Reading the interface of a minibinder against an HNH domain-containing protein

The starting design is a 90-residue minibinder that lays its second and third helices against a largely helical face of its target, an HNH domain-containing protein. All structures and binding effects here are computed, not measured.

Target sequence: MTFRNKKLLDIARGQACVMCGNQDDTVVAAHSNLLEHGKGRGLKAHDGMHAWLCYVCHTEYDQGNKMDKAERREYILTAICKTYMELWNKELIGVK

Starting binder: YDKISKTIKEAIEQYKKLKEADKKMEGGEIDEEEKKEVQKVMIESIKIILKIEDIIKSIKDKEEKKEVRKLRIKLKILLLRLIIAWLAAV

In silico complex, binder last:
């Protein structure tokens, strides 16, 4: 079953892009496009496999041509890691 | 130098810790203290992954760089799988 958590995704509003540092109103919870993260036909990856990306970084990841497949994979994996570091550092997720 | 070798050693040890945490999560119901331990392991894993990102540019030997890239991706894959399991448990 694909993991879905709207509350987790909504946290991205107002946060800084983890890849460029931009903190503007374009930052969203950008889903991974990787099949191993649950991406399918008409189906987004697990909600846990997201990163806080601004419009520019998100567009380059989704539609850009600057990165090959391997580079794109490493890019999104790093972005997800940085997002979880921020989530935990800010205590936005965790165990009480 | 010494920084590169130290980081690689830390990454190898952290991968073992991630595998242990993954096995613990796979074993079923875990209590709140175990969930906190897994969270701590995941946080430390991200710190090490980011250290690898810093040092990998400095590795000149092609074969060593290739092996460090493999370790980096192994860490990331296992970590992210564990994150999904952990999110479902909390």
């Amino acid at each position: 079953m694909t993991f879905r958590n709207k509350k987790l995704l909504d946290i991205a509003r107002g946060q800084a892009c983890v890849m460029c540092g931009n903190q503007d109103d374009t930052v969203v919870a950008a889903h991974s496009n990787l099949l191993e993260h649950g991406k399918g036909r008409g189906l987004k990856a697990h909600d846990g496999m997201h990163a806080w990306l601004c419009y520019v970084c998100h567009t380059e990841y989704d539609q850009g041509n600057k990165m090959d497949k391997a580079e794109r994979r490493e890019y999104i994996l790093t972005a997800i890691c940085k997002t979880y570091m921020e989530l935990w550092n800010k205590e936005l997720i965790g165990v009480k | 130098y010494d920084k590169i070798s130290k980081t690689i050693k830390e990454a190898i040890e952290q991968y073992k810790k991630l595998k242990e945490a993954d096995k613990k999560m796979e074993g079923g119901e875990i209590d709140e203290e175990e969930k906190k331990e897994v969270q701590k392991v995941m946080i430390e894993s991200i710190k090490i992954i980011l250290k690898i990102e810093d040092i990998i540019k400095s590795i000149k030997d092609k074969e060593e760089k290739k092996e460090v890239r493999k370790l980096r991706i192994k860490l990331k894959i296992l970590l992210l799988r564990l994150i999904i399991a952990w999110l479902a448990a909390v």

On binder helix 2, Q39, M42, I43 and I46 gather around target W88. On helix 3, R72 and K76 form salt bridges with target E74, L80 and I84 meet target M49, and L87 rests against target F3, L8 and Y84. Each mutant is compared with the parent, the best design so far, and its changes carry forward only if it is predicted to improve on it.

Does binding get worse or better with E32Q+I43T?

Prediction: Most likely neither. Binder Q32 touches target V95 as the glutamate does, while the smaller T43 only grazes target M85 and W88. Helix 3 gains contacts with target L77 and M49, which may compensate.

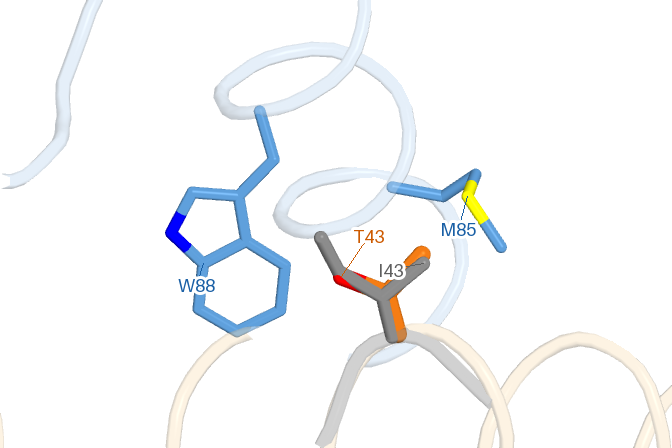
I43T beside target M85 and W88, with the old side chain gray, the new one orange and target residues blue. Only one of the repeated predictions is pictured each time, with dashes for its possible hydrogen bonds; the text goes by what most predictions agree on, which may be fewer bonds.

Gain, loss or no change from D22E+V90N?

Prediction: Gain, and this mutant becomes the parent. Binder position 22, on helix 1, has no lasting target contact in either form, and N90 gives up the valine's faint touch on target V95. The contacts do not explain the improvement.

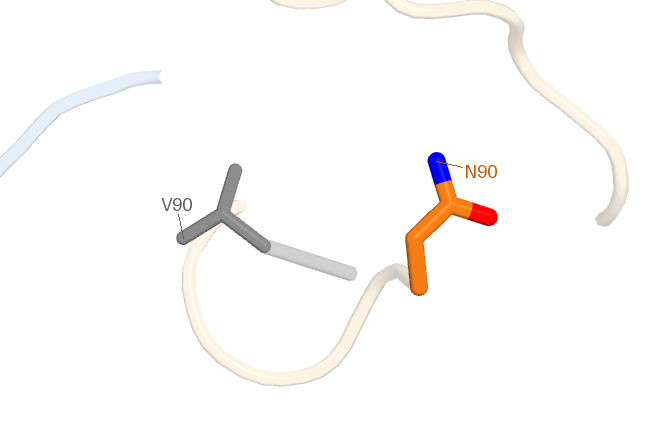
V90N, with the old binder laid onto the new pose and no target residue near enough to draw.

How does L80I+L87S look for binding?

Prediction: Very poor; binding deteriorates sharply. Isoleucine at binder position 80 keeps the leucine's partners and adds target L77. Binder S87 retains target F3 but loses L8 and Y84. A small polar residue probably leaves this hydrophobic patch underfilled, though either change could contribute.

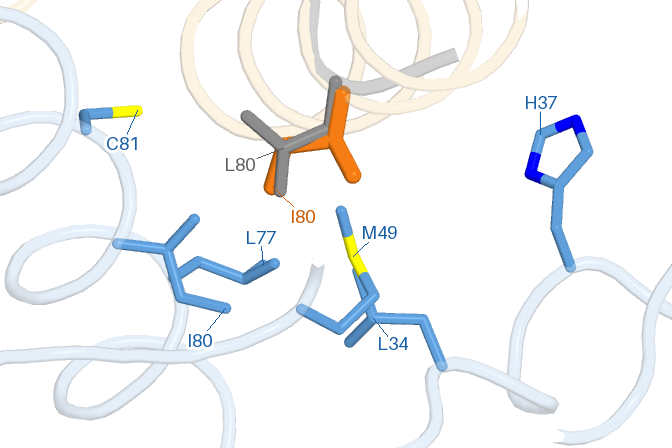
L80I among target M49, L77, I80 and their neighbours.

Should I worry about what R72K+L87R does to binding?

Prediction: Yes, binding is expected to worsen greatly. Binder K72 preserves the salt bridge to target E74. Binder R87 hydrogen-bonds to target Y84 but loses F3 and L8, suggesting that a charged group is a poor substitute for leucine here.

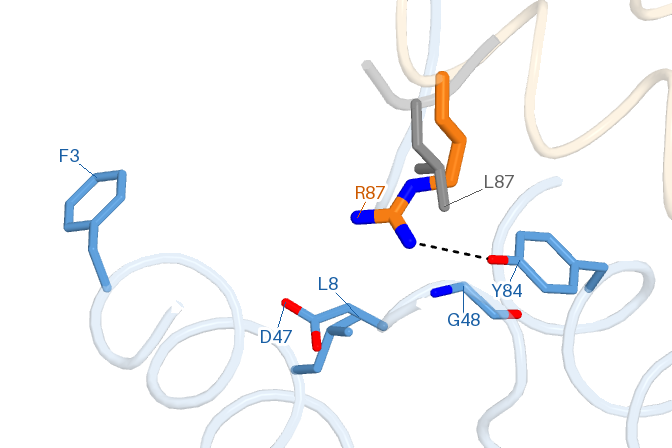
L87R near target F3, L8 and Y84.

Does E32R+L80Y bind more tightly than the parent?

Prediction: No, binding is essentially unchanged. Binder R32 adds a hydrogen bond to the backbone of target K96. Binder Y80 leaves target I80, reaches H37 and bonds to the E36 backbone. Some contacts with target T78, Y84 and W88 disappear elsewhere, so gains and losses may cancel.

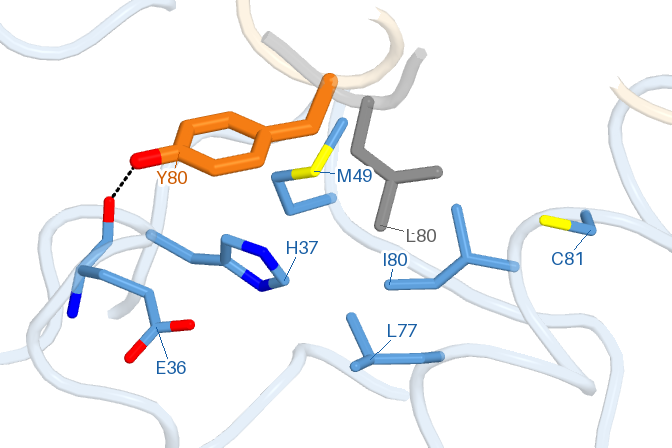
L80Y near target E36, H37, M49 and I80.

What is the effect of M42L+L80R on binding?

Prediction: Unfavourable; binding suffers. Binder L42 stays against target W88. Binder R80 trades target I80 for E36 and H37, as tyrosine does, with the same losses elsewhere. The contacts alone therefore do not explain the decline; a charge beside target M49 may be costly, or L42 may fit less well.

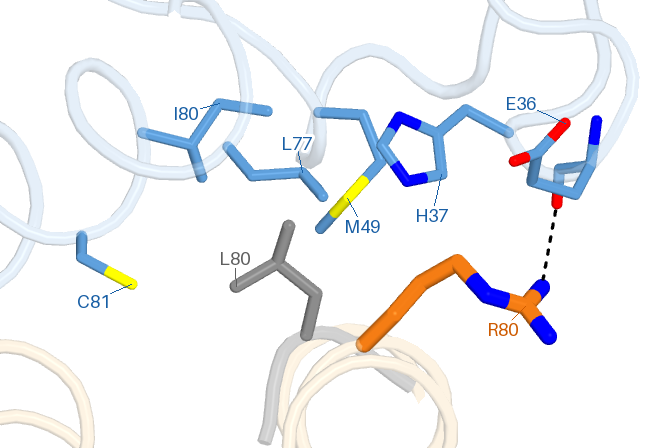
L80R near target E36, H37, M49 and I80.

Is binding worse or better with I46F+I73D?

Prediction: Much worse, most likely. Binder F46 keeps target C81, Y84, M85 and W88, while D73 loses a light touch on target R73 and E74. Binder I43 and L50 lose contacts, and the salt bridge from K76 to target E74 breaks. The ring may wedge the surfaces apart, or the aspartate may repel target E74.

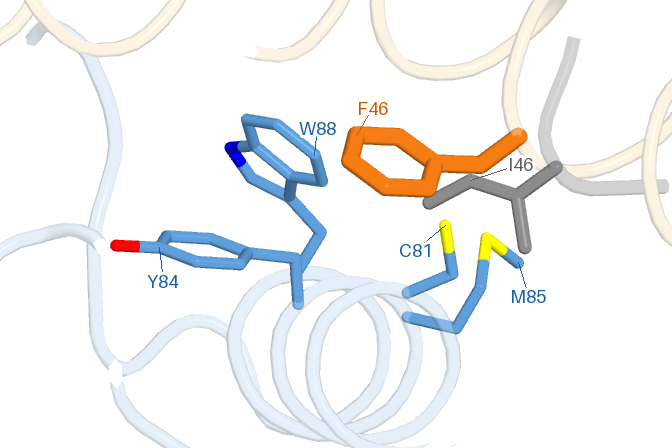
I46F against target C81, Y84, M85 and W88.

Gain, loss or no change from K76M+L87M?

Prediction: Loss. Binder M76 exchanges polar bonds to target E74 and T78 for packing along L77, T78 and C81, while binder R69 takes up a salt bridge to E74. Binder M87 loses target Y84. That loss may matter, but this pair cannot separate the two changes.

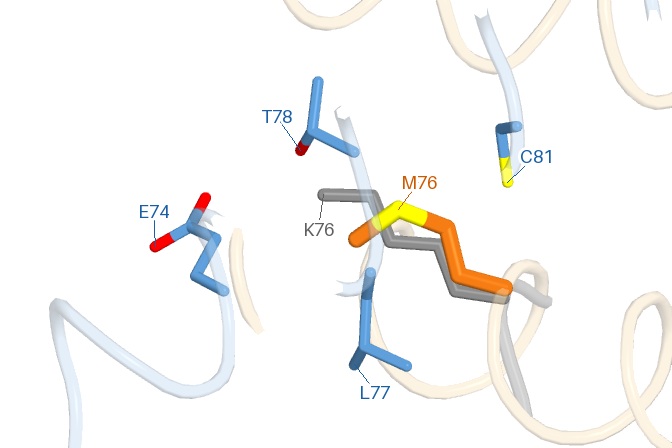
K76M beside target E74, L77, T78 and C81.

How does E32K+A88M look for binding?

Prediction: Promising; binding improves, and this is the new parent. Binder K32 adds a hydrogen bond to the backbone of K96, the target's last residue. Binder M88 touches target F3, as alanine does, and may cover it better. Arginine makes the same backbone bond in E32R+L80Y without a net gain, so the bond alone may not be the reason.

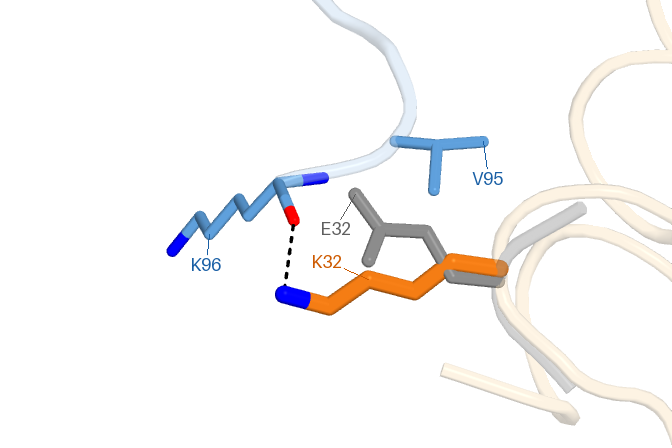
E32K beside target V95 and K96.

Should I worry about what K76M+I77E does to binding?

Prediction: No, it should enhance it, and both changes join the parent. Binder M76 again trades its polar bonds for a place along target L77, T78 and C81, while binder R69 pairs with target E74 and binder R72 bonds to target T78. Where binder I77 only brushes target R73, E77 forms a salt bridge, despite the like charge of target E36 nearby. K76M can thus belong to an improvement, which casts suspicion on L87M in the earlier pair.

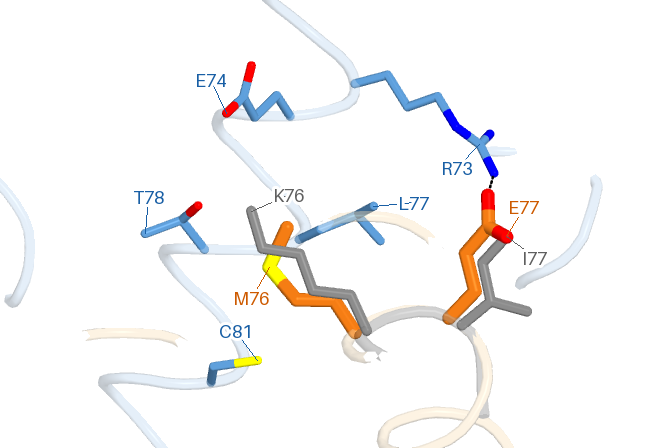
K76M+I77E facing target R73, E74, L77, T78 and C81.

Does K36D+K47E bind more tightly than the parent?

Prediction: No, binding stays about the same. The binder lysines lean on target V95 and M85 respectively, and their acidic replacements hardly reach them. Neither positive charge appears essential.

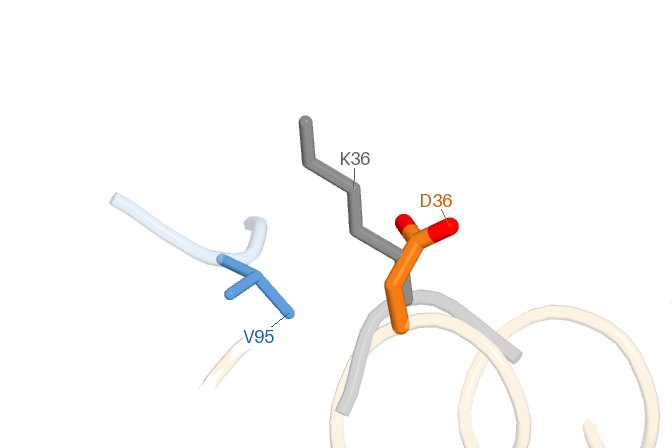
K36D beside target V95.

What is the effect of M42Q+E77D on binding?

Prediction: Neutral; binding is about the same. Binder Q42 still lies against target W88, and D77 keeps the salt bridge to target R73. Either acid seems able to serve there.

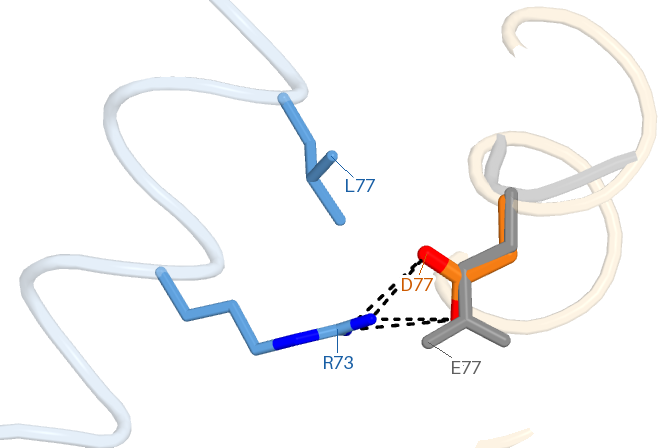
E77D near target R73 and L77.

Does binding get worse or better with W86F+M88I?

Prediction: Most likely neither. Binder F86 keeps target V95 but loses W88 and G94, while binder I88 still meets target F3. New hydrogen bonds, from binder Q39 to target W88 and from binder N90 to the target G94 backbone, may offset the smaller ring.

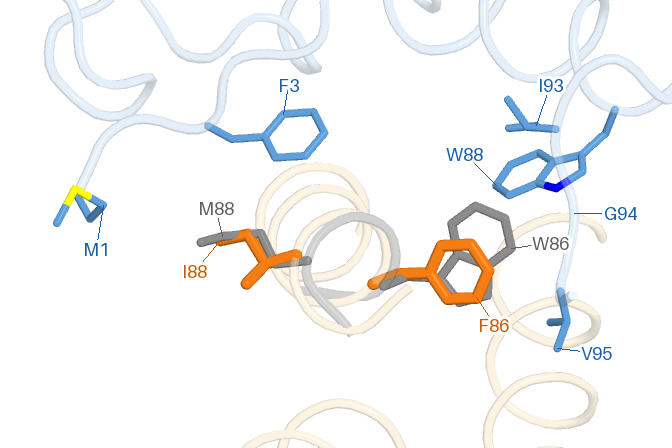
W86F+M88I near target F3, W88, G94 and V95.

Gain, loss or no change from K36V+L87K?

Prediction: Loss. Binder V36 maintains the contact with target V95, but binder K87 holds only target F3, giving up L8 and Y84. Incomplete coverage of that patch is again the likely cause.

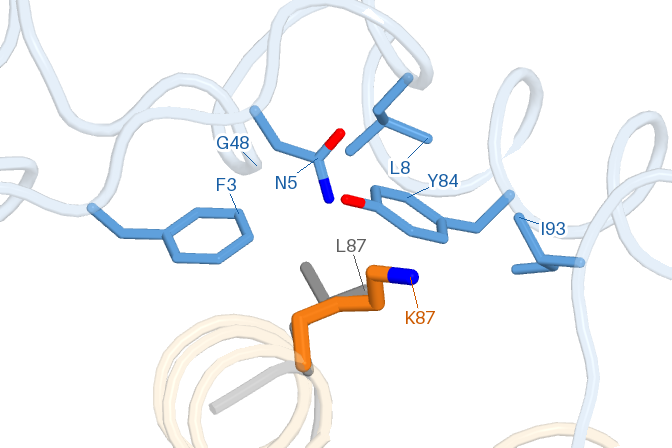
L87K near target F3, L8 and Y84.

How does K32R+K47V look for binding?

Prediction: Unremarkable, with binding about unchanged. Binder R32 reproduces the lysine's contacts with target V95 and K96. Binder V47 only skims target M85, another sign that this contact is dispensable.

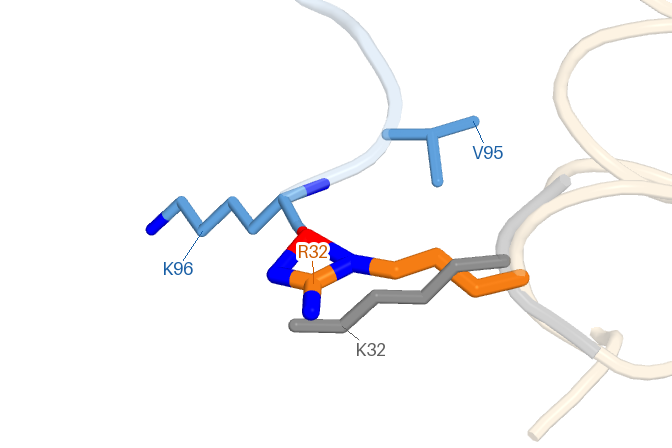
K32R beside target V95 and K96.

Should I worry about what K32R+E53D does to binding?

Prediction: No, it seems to leave binding alone. Binder R32 slips off target V95 but keeps the bond to the K96 backbone. Binder D53 loses only marginal contacts with target T78 and K82, which probably contribute little.

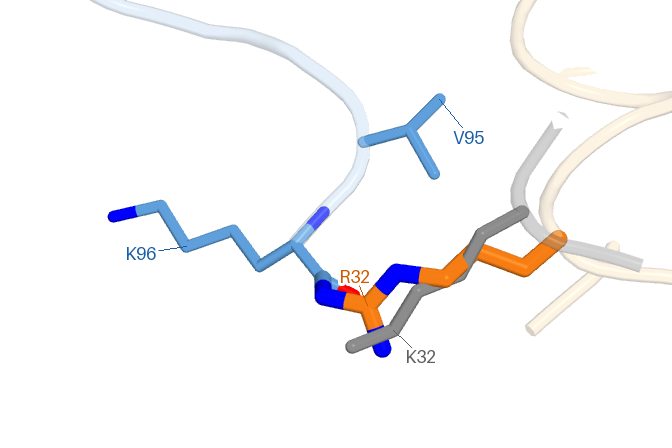
K32R with target V95 and K96.

Does K32R+E77W bind more tightly than the parent?

Prediction: No; binding is weaker. Binder R32 keeps the lysine's contacts. Binder W77 spreads over target L34, E36, H37, R73 and L77 but forfeits the salt bridge to R73. Since K32R is tolerated in other pairs, the tryptophan is the likelier cause: touching more residues need not repay a lost charge pair.

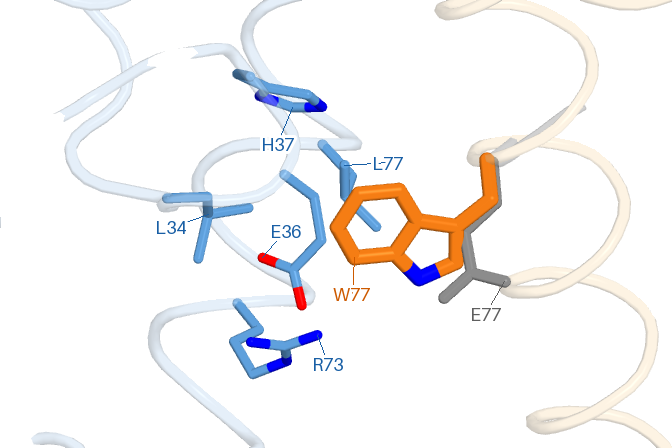
E77W among target L34, E36, H37, R73 and L77.

The best design overall is D22E+E32K+K76M+I77E+A88M+V90N. It is predicted to bind far better than the start, and its interface is modelled with confidence.

Final binder: YDKISKTIKEAIEQYKKLKEAEKKMEGGEIDKEEKKEVQKVMIESIKIILKIEDIIKSIKDKEEKKEVRKLRIKLMELLLRLIIAWLMAN

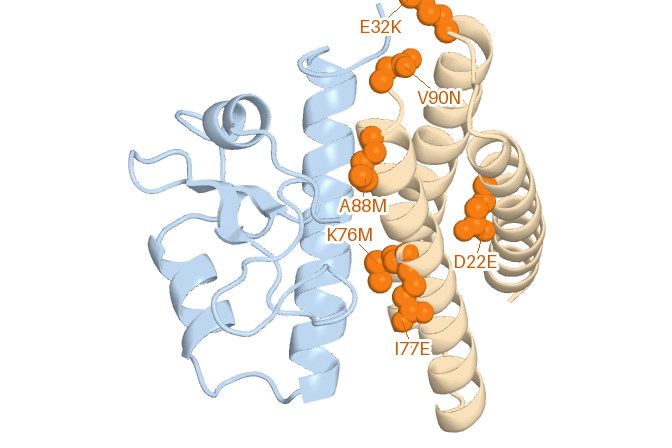
The final complex, with the target pale blue, the binder pale orange and side chains that differ from the start as orange spheres.

What does this target want from a binder? The predictions favour a hydrophobic centre with well-fitted side chains: binder I46 against target C81, Y84, M85 and W88, binder L80 and I84 against target M49, and binder L87 spanning target F3, L8 and Y84. Every mutant replacing L87 fares worse, even with methionine, although each carries a second change.

Around that centre, they favour nonpolar residues at binder positions 76 and 88, an acid at 77 facing target R73, basic residues at 69 and 72 facing target E74, and lysine or arginine at 32 by the target's end. These changes arrive in pairs, so their individual shares remain uncertain. Binder positions 36 and 47 look forgiving. The predictions argue against polar or charged residues at 87, tryptophan at 77, and the combinations I46F+I73D and M42L+L80R.